Designing a minibinder against an FrmR family regulator

The target is a DNA-binding transcriptional regulator of the FrmR family from Eubacteriales, and the sequence used here may be one domain of it. Its binding site is a largely helical surface where hydrophobic side chains lie among charged and polar ones.

Target sequence: MGGLYMNEVHKHNHENTKAVINRLSRAIGHLESVKKMVEDGRDCSEVLIQIAAVKSAVNNIGKIILQDHINNCVVNAVETGDKKVIEDLNKAIEQFIK

Starting minibinder, 90 residues: HKALKKVKKKIKKHKKALKKFLKNFEKELDDFIDMFKELKKNGSSSDAFRALRKKLKKLVKYAVKELLKFDKQKQKLAAEEAELEAAAAQ

Backbone model:
């Protein structure tokens, strides 16, 4: 049950959070369909095509989250001089993209 | 085998370029921190703060655009590496 209630930042950006959740729900449903394809013995190349599509969808979700985080957090961190937030952000960016 | 080595070299270059970009981005953000500190110290007008904030938002927008290009490059190189590794393992 933990993690369903978000901090103040997520409450402030409800519409972006809703969009991310909707995209996550679609990706979950797509992956469940791929699981069923494997259970049904569908051709390996068919399954791999669908896995690639799910992978792409999840990566795009990550891009949305990252863009939103950068846009919402960087300006405030710079205005307050919070170098720790900036350092943590750059580490997260590097891990996601490298 | 030779092609795989070439792709791995490109991946190393990509990681180095990304790290350099993020280091430069951090330096630019540090410059903005100093500029905001100066406005606060001088008791500058709300218009001065708004103008500086607008410039910062433009920098952030540019940085996001560049980072998406890095992500596209990473996806391309990862796919090429996986294809070559699969061919080599058959």
């Amino acid at each position: 049950m933990g993690g369903l209630y978000m901090n103040e930042v997520h409450k402030h950006n409800h519409e972006n959070t809703k969009a991310v959740i909707n995209r996550l729900s679609r990706a979950i449903g797509h992956l469940e369909s791929v699981k069923k394809m494997v259970e049904d013995g569908r051709d390996c190349s068919e399954v791999l095509i669908q896995i690639a599509a799910v992978k792409s969808a999840v990566n795009n979700i990550g891009k949305i989250i990252l863009q939103d985080h950068i846009n919402n957090c960087v300006v405030n961190a710079v205005e307050t001089g919070d170098k720790k937030v900036i350092e943590d952000l750059n580490k997260a960016i590097e891990q996601f993209i490298k | 085998h030779k092609a795989l080595k070439k792709v791995k070299k490109k991946i190393k270059k990509h990681k180095k370029a990304l790290k350099k970009f993020l280091k430069n981005f951090e330096k630019e953000l540090d410059d903005f921190i100093d500029m905001f500190k100066e406005l606060k110290k001088n008791g500058s007008s709300s218009d001065a703060f708004r103008a500086l904030r607008k410039k910062l938002k433009k920098l952030v927008k540019y940085a996001v655009k560049e980072l998406l290009k890095f992500d596209k490059q990473k996806q391309k190189l990862a796919a090429e590496e996986a294809e070559l590794e699969a061919a080599a393992a058959q």

The binder's first helix lies along target residues including V78, I86, I93 and E94, while its second meets N59, K63, I70 and V75. Both reach the target's V74 and I97. All structures and binding effects here are computational predictions, with nothing measured experimentally. Each round mutates the parent, meaning the best design so far.

Round 1. Mutating L to K at position 18, in the first helix, greatly reduces predicted binding. The parent's leucine rests against target E94, I97 and K98, whereas the variant cannot be placed reliably on the target. A likely reason is that lysine brings a positive charge beside hydrophobic I97 and positive K98. The parent stays.

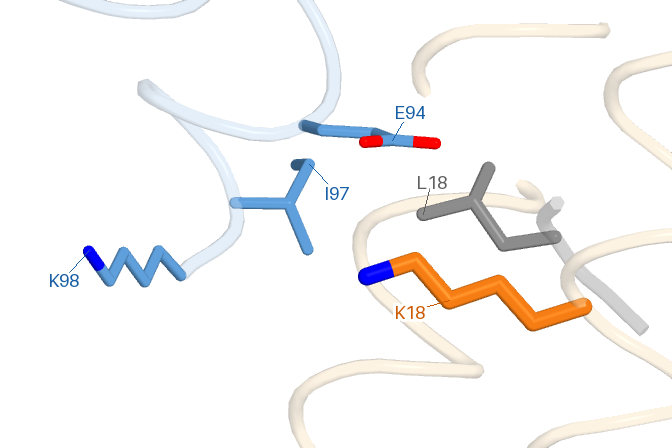
L to K at position 18, with the old side chain gray, the new one orange, and target E94, I97 and K98 blue. Each close-up shows one of several predicted models, with close polar atoms joined by dashes; the text follows the consensus of the predictions, so the two can differ.

Round 2. The second helix takes K to W at position 57, V to W at position 60 and L to S at position 68, and the variant scores far below the parent. Originally K57 grazes target V75, V60 meets V74, and L68 lies against K63 and Q67. No dependable binding arrangement emerges afterward. Crowding by tryptophan or lost leucine packing could be responsible, but the mutations cannot be separated, and all are dropped.

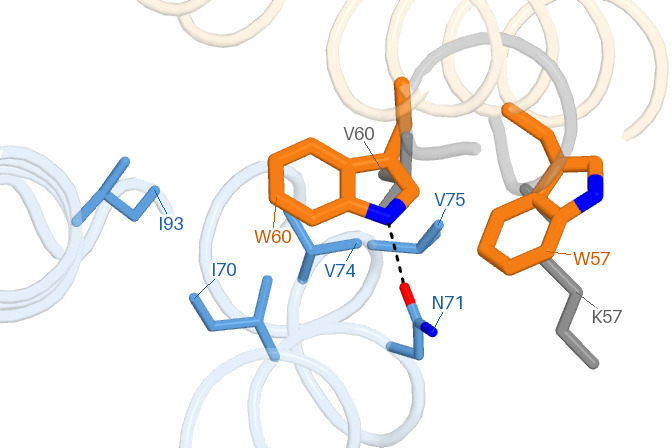
V to W at position 60 and K to W at position 57, with target I70, N71, V74, V75 and I93.

Round 3. With E to A at position 83, predicted binding is essentially unchanged. Neither side chain at this second-helix position holds a contact with the target, which probably explains the indifference. Binder L68 loses its contact with target Q67 at no evident cost, and the parent is retained.

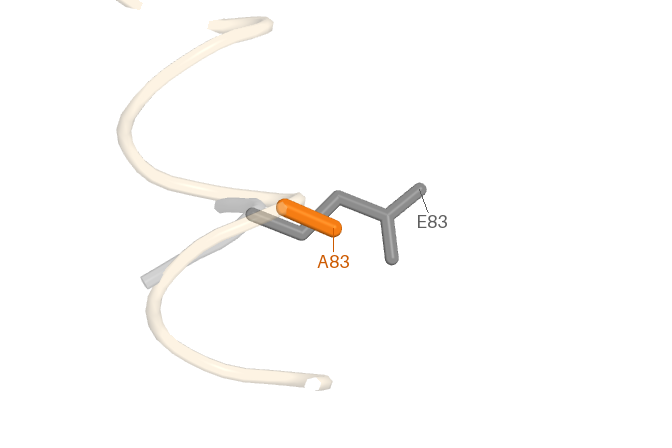
E to A at position 83, with no target residue near enough to draw.

Round 4. Changing F to W at position 25, in the first helix, makes the modelled interaction stronger. Phenylalanine only brushes target N90, but tryptophan hydrogen-bonds to it and also packs against V74. The larger ring with its NH donor seems well suited to a spot where hydrophobic and polar surfaces meet. This variant becomes the parent.

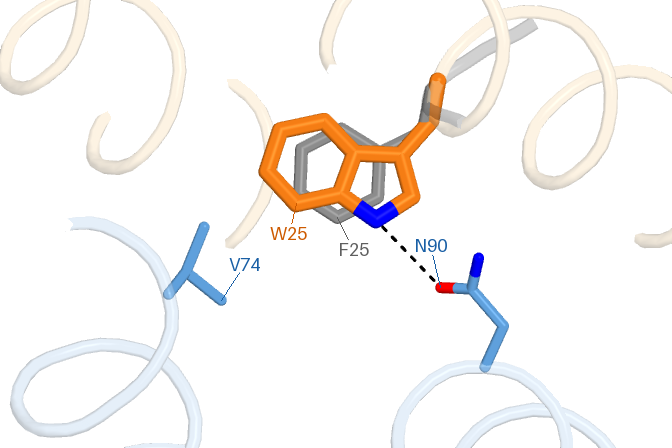
F to W at position 25, with target V74 and N90.

Round 5. Next door, E to Q at position 26 scores about level with the parent. The glutamate sits near the similarly negative target E87. Glutamine removes that pairing and hydrogen-bonds to target N90, while binder K19 gains contact with target E94. These attractive-looking changes bring no clear benefit, for reasons the contacts do not reveal, so E26 stays.

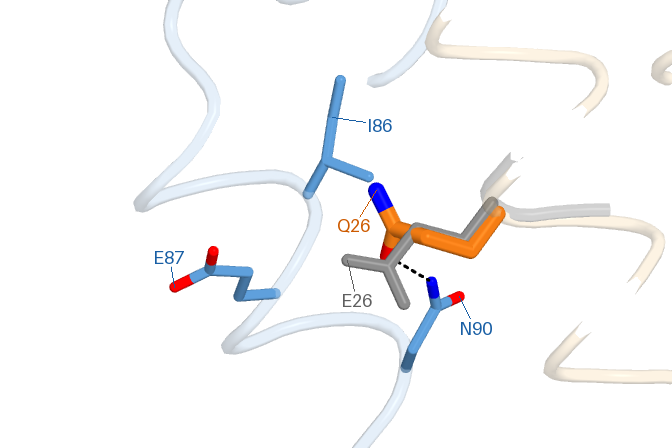
E to Q at position 26, with target I86, E87 and N90.

Round 6. After D to Q at position 71, in the second helix, predicted affinity falls. Aspartate hydrogen-bonds to target N59, touches K63 and I97, and forms a salt bridge with K63. Glutamine keeps the hydrogen bond and K63 packing and trades I97 for F96, but has no charge. That loss plausibly outweighs a new hydrogen bond from binder Q75 to target K63. The mutation is discarded.

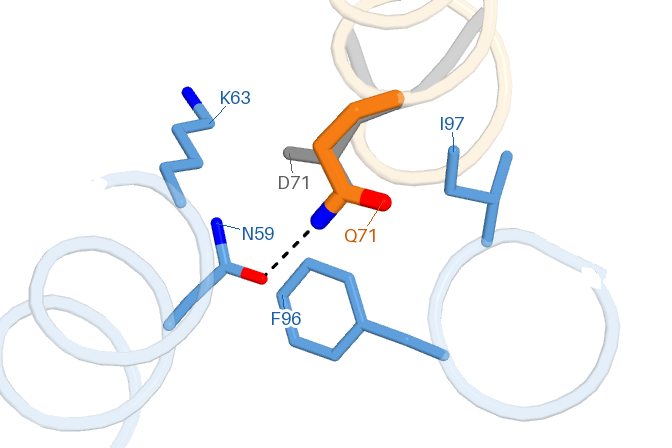
D to Q at position 71, with target N59, K63, F96 and I97.

Round 7. The combination of I to M at position 33, K to R at position 40 and V to I at position 64 is superior by the score. Flexible methionine keeps the contacts with target V78, G81 and K83 and also reaches I86. Arginine preserves the hydrogen bond to the target's E79 backbone, and isoleucine still meets Q67 and I70. Elsewhere, binder R53 loses packing against E79, and D71 loses its salt bridge. A closer fit may explain the gain, though no single mutation can be credited. All three are carried forward.

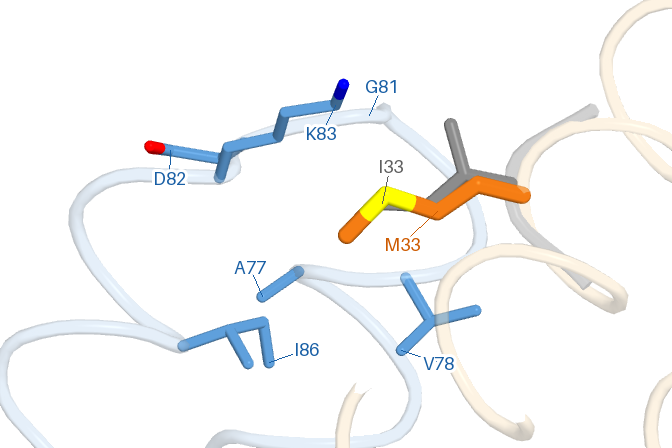
I to M at position 33, with target residues including V78, G81, K83 and I86.

Round 8. Mutating L to Y at position 67, in the second helix, makes the modelled interaction much weaker. Tyrosine retains leucine's contacts with target I93 and I97 and adds L66, and the D71 salt bridge returns. However, binder L18, V60 and L68 lose touch with target K98, V74 and Q67, respectively. The bulky ring may disturb packing across the interface, and leucine is kept.

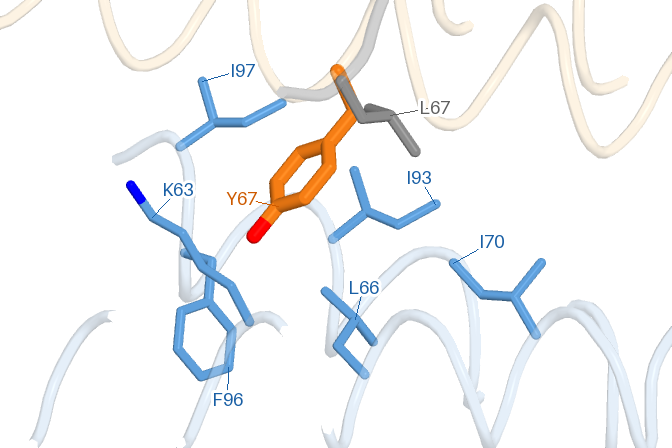
L to Y at position 67, with target residues including L66, I93 and I97.

Round 9. With D to Y at position 30, predicted affinity rises. The short aspartate on the first helix hardly reaches target K83, whereas tyrosine lies against both K83 and I86. Its ring probably covers the isoleucine and the hydrocarbon stem of the lysine. Although binder K74 loses contact with target K98, this is the new parent.

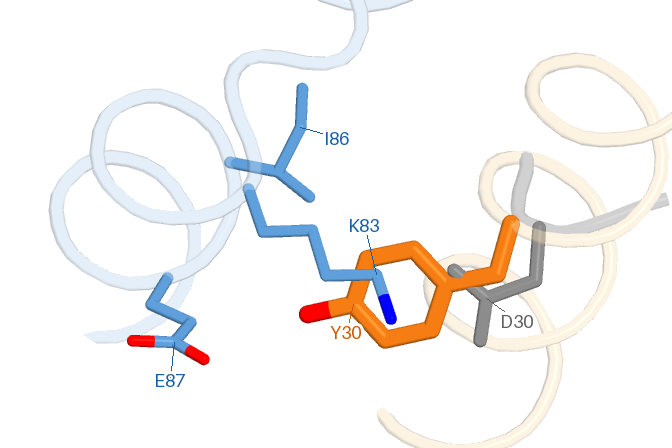
D to Y at position 30, with target K83, I86 and E87.

Round 10. Together, H to N at position 1, L to I at position 67 and L to F at position 68 leave predicted binding about the same. Position 1, in a loop, has no lasting target contact either way. Isoleucine keeps target I93 but loses I97, while phenylalanine adds K63 to the Q67 contact. The effects may be small or may cancel, and the parent stands.

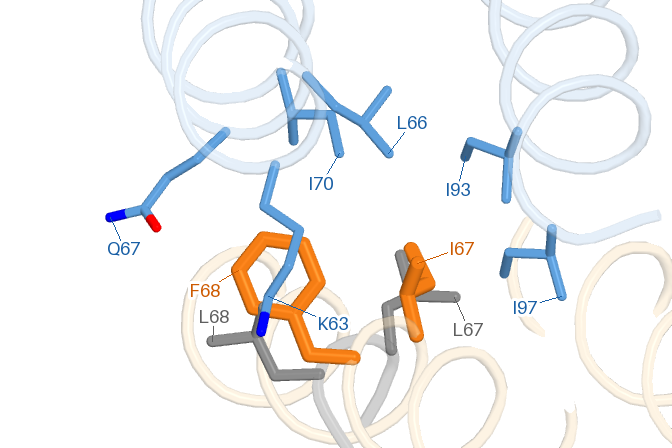
L to I at position 67 and L to F at position 68, with target residues including K63, Q67, I93 and I97.

Round 11. D to Q at position 71, now made in the current parent, is inferior by the score. Glutamine preserves the hydrogen bond to target N59 and the contact with K63, and adds F96 and I97. This parent has no salt bridge there to lose, so the contacts alone do not explain the decline. Longer-range attraction between aspartate and K63 would fit both attempts. D71 remains.

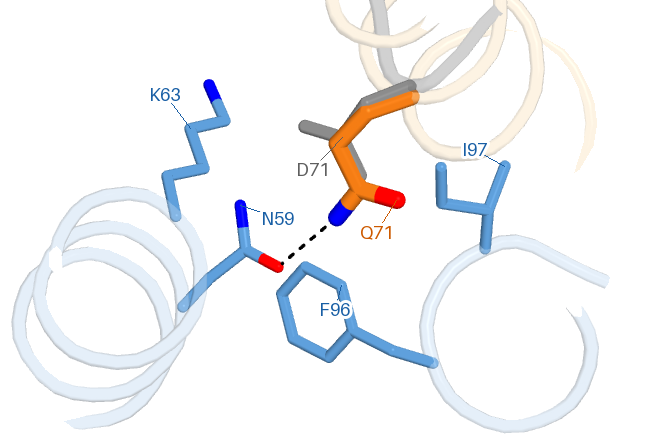
D to Q at position 71, beside target N59, K63, F96 and I97.

Round 12. On changing L to E at position 22, in the first helix, predicted affinity falls sharply. Both side chains contact target I93 and E94, but glutamate puts a negative charge beside E94. Repulsion and the cost of partly burying a carboxylate are likely causes. Binder L18 and V60 also lose their respective contacts with target E94 and V74. The parent is kept.

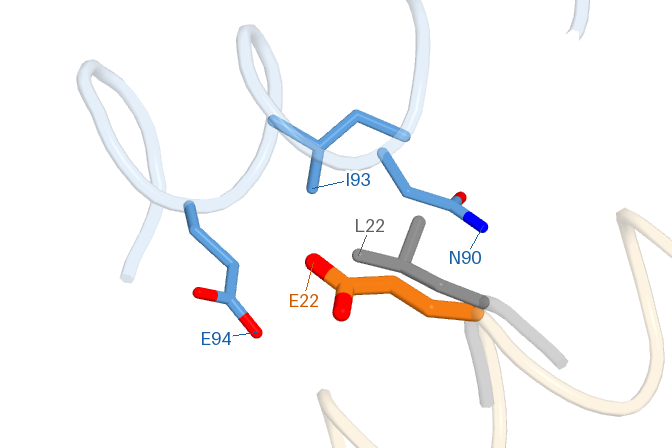
L to E at position 22, with target N90, I93 and E94.

Round 13. A variant with L to V at position 29, Y to D at position 30 and K to E at position 74 scores far below the parent. The shorter valine keeps target I86 but loses V74 and V78. Aspartate gives up tyrosine's packing, and glutamate leaves target I97 and only skims K63. The binder shifts on the target, probably reflecting the combined loss of packing. None of these mutations is kept.

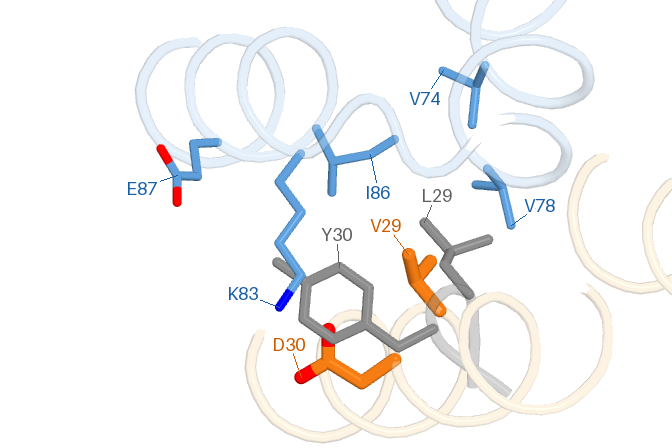
L to V at position 29 and Y to D at position 30, with target V74, V78, K83, I86 and E87.

Round 14. Made alone, L to F at position 68 leaves the modelled interaction about as strong as before. The ring meets target K63 as well as leucine's partner Q67, and binder K74 regains target K98. Extra bulk appears to be tolerated here without being useful, so leucine stays.

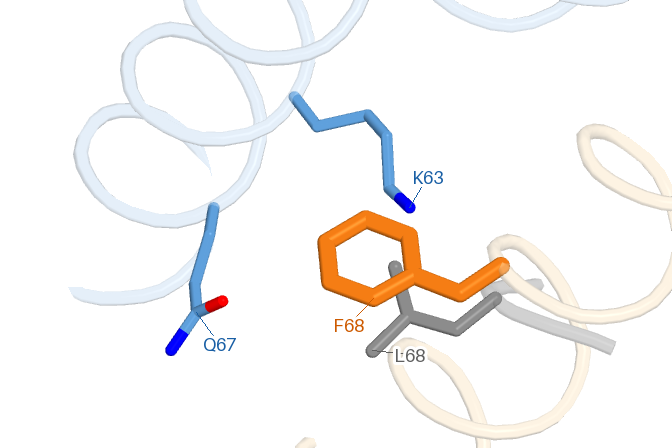
L to F at position 68, with target K63 and Q67.

Round 15. With F to G at position 70, predicted binding is reduced. Phenylalanine makes only glancing contact with target I97, and glycine has no persistent partner. Binder K74 gains a hydrogen bond to the I97 backbone, but L18 loses target E94 and K98. Since glycine tends to destabilize helices, F70 may matter mainly by supporting the binder's own structure. It is retained.

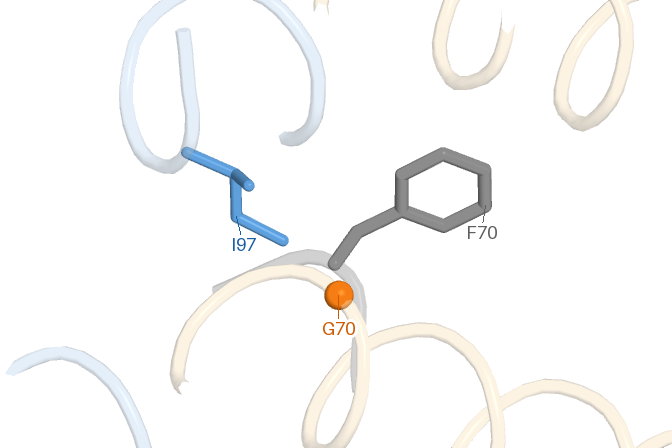
F to G at position 70, with target I97.

Round 16. Combining L to I at position 18, E to M at position 26 and L to M at position 68 weakens the modelled interaction. Position 18 keeps only target I97. M26 replaces the charge pairing near target E87 with packing against I86, E87 and N90, and M68 adds K63. Meanwhile binder W25 loses its hydrogen bond, Y30 loses target I86, and L67 loses I97. The new contacts seem not to repay these losses, though the responsible mutation is unclear. The parent stays.

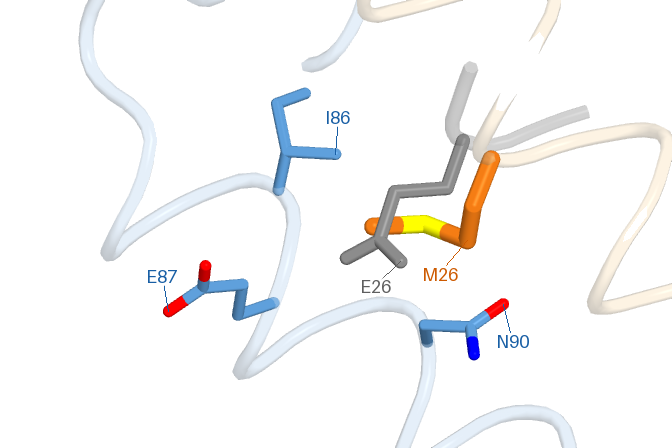
E to M at position 26, with target I86, E87 and N90.

Round 17. A to N at position 78, in the second helix, scores roughly the same as the parent. Neither residue engages the target steadily. Changes elsewhere may balance out: binder K19 gains a salt bridge to target E94, for example, while L18 loses E94 and K98. The mutation is not adopted.

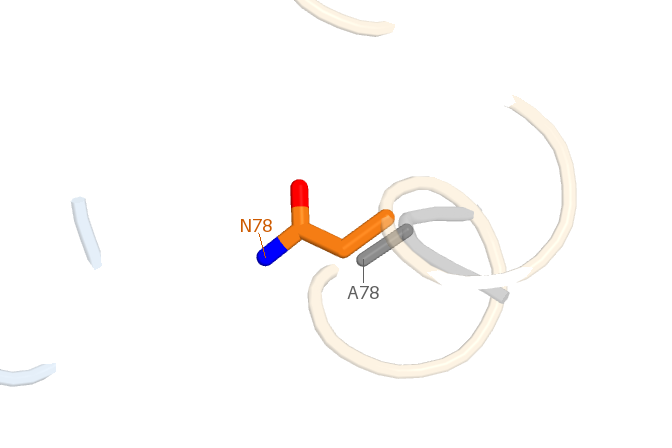
A to N at position 78, with no target residue close enough to show.

Round 18. With K to Y at position 19, L to Q at position 29 and L to N at position 67, predicted binding is greatly reduced. In the parent, K19 scarcely meets target E94, but L29 covers V74, V78 and I86, and L67 covers I93 and I97. The variant has no reliable placement and is dropped. Making both leucines polar is a plausible cause, although no mutation is isolated.

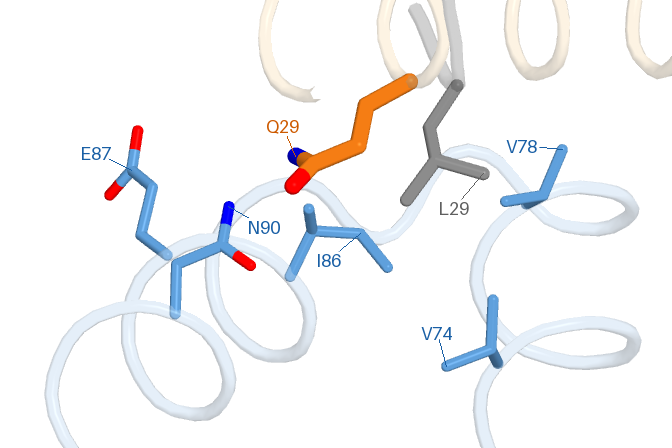
L to Q at position 29, with the variant overlaid on the parent's pose beside target V74, V78, I86, E87 and N90.

The best design overall is the parent established in round 9. It carries F to W at position 25, D to Y at position 30, I to M at position 33, K to R at position 40 and V to I at position 64. It scores far above the starting design, and its interface is predicted with confidence.

Final sequence: HKALKKVKKKIKKHKKALKKFLKNWEKELYDFMDMFKELRKNGSSSDAFRALRKKLKKLVKYAIKELLKFDKQKQKLAAEEAELEAAAAQ

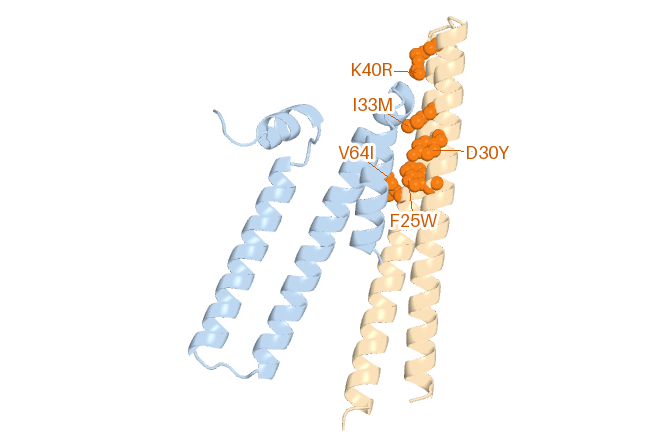
The final complex, with the target pale blue, the binder pale orange and side chains that differ from the start as orange spheres.

The predictions favor a binder that covers the target's V74, V78, I86, I93 and I97 with well-fitted hydrophobic side chains: leucines at binder positions 18, 22, 29 and 67, with valine at 60. The evidence is most direct for 18, 22 and 67, which are each mutated alone. Aromatic residues improve predicted binding at 25, where tryptophan also hydrogen-bonds to target N90, and at 30, where tyrosine covers K83 and I86. Binder M33, R40 and I64 are favored as a group, along with aspartate at 71 near target N59 and K63. Binder F36, R53 and L56 hold the patch around target V75, V78 and E79, but alternatives there are untested.

The predictions argue against lysine at 18, glutamate at 22, tyrosine at 67, glycine at 70 and glutamine at 71, and against combinations that shrink the central leucines or make them polar. Added contacts appear to help most when the existing hydrophobic packing stays in place.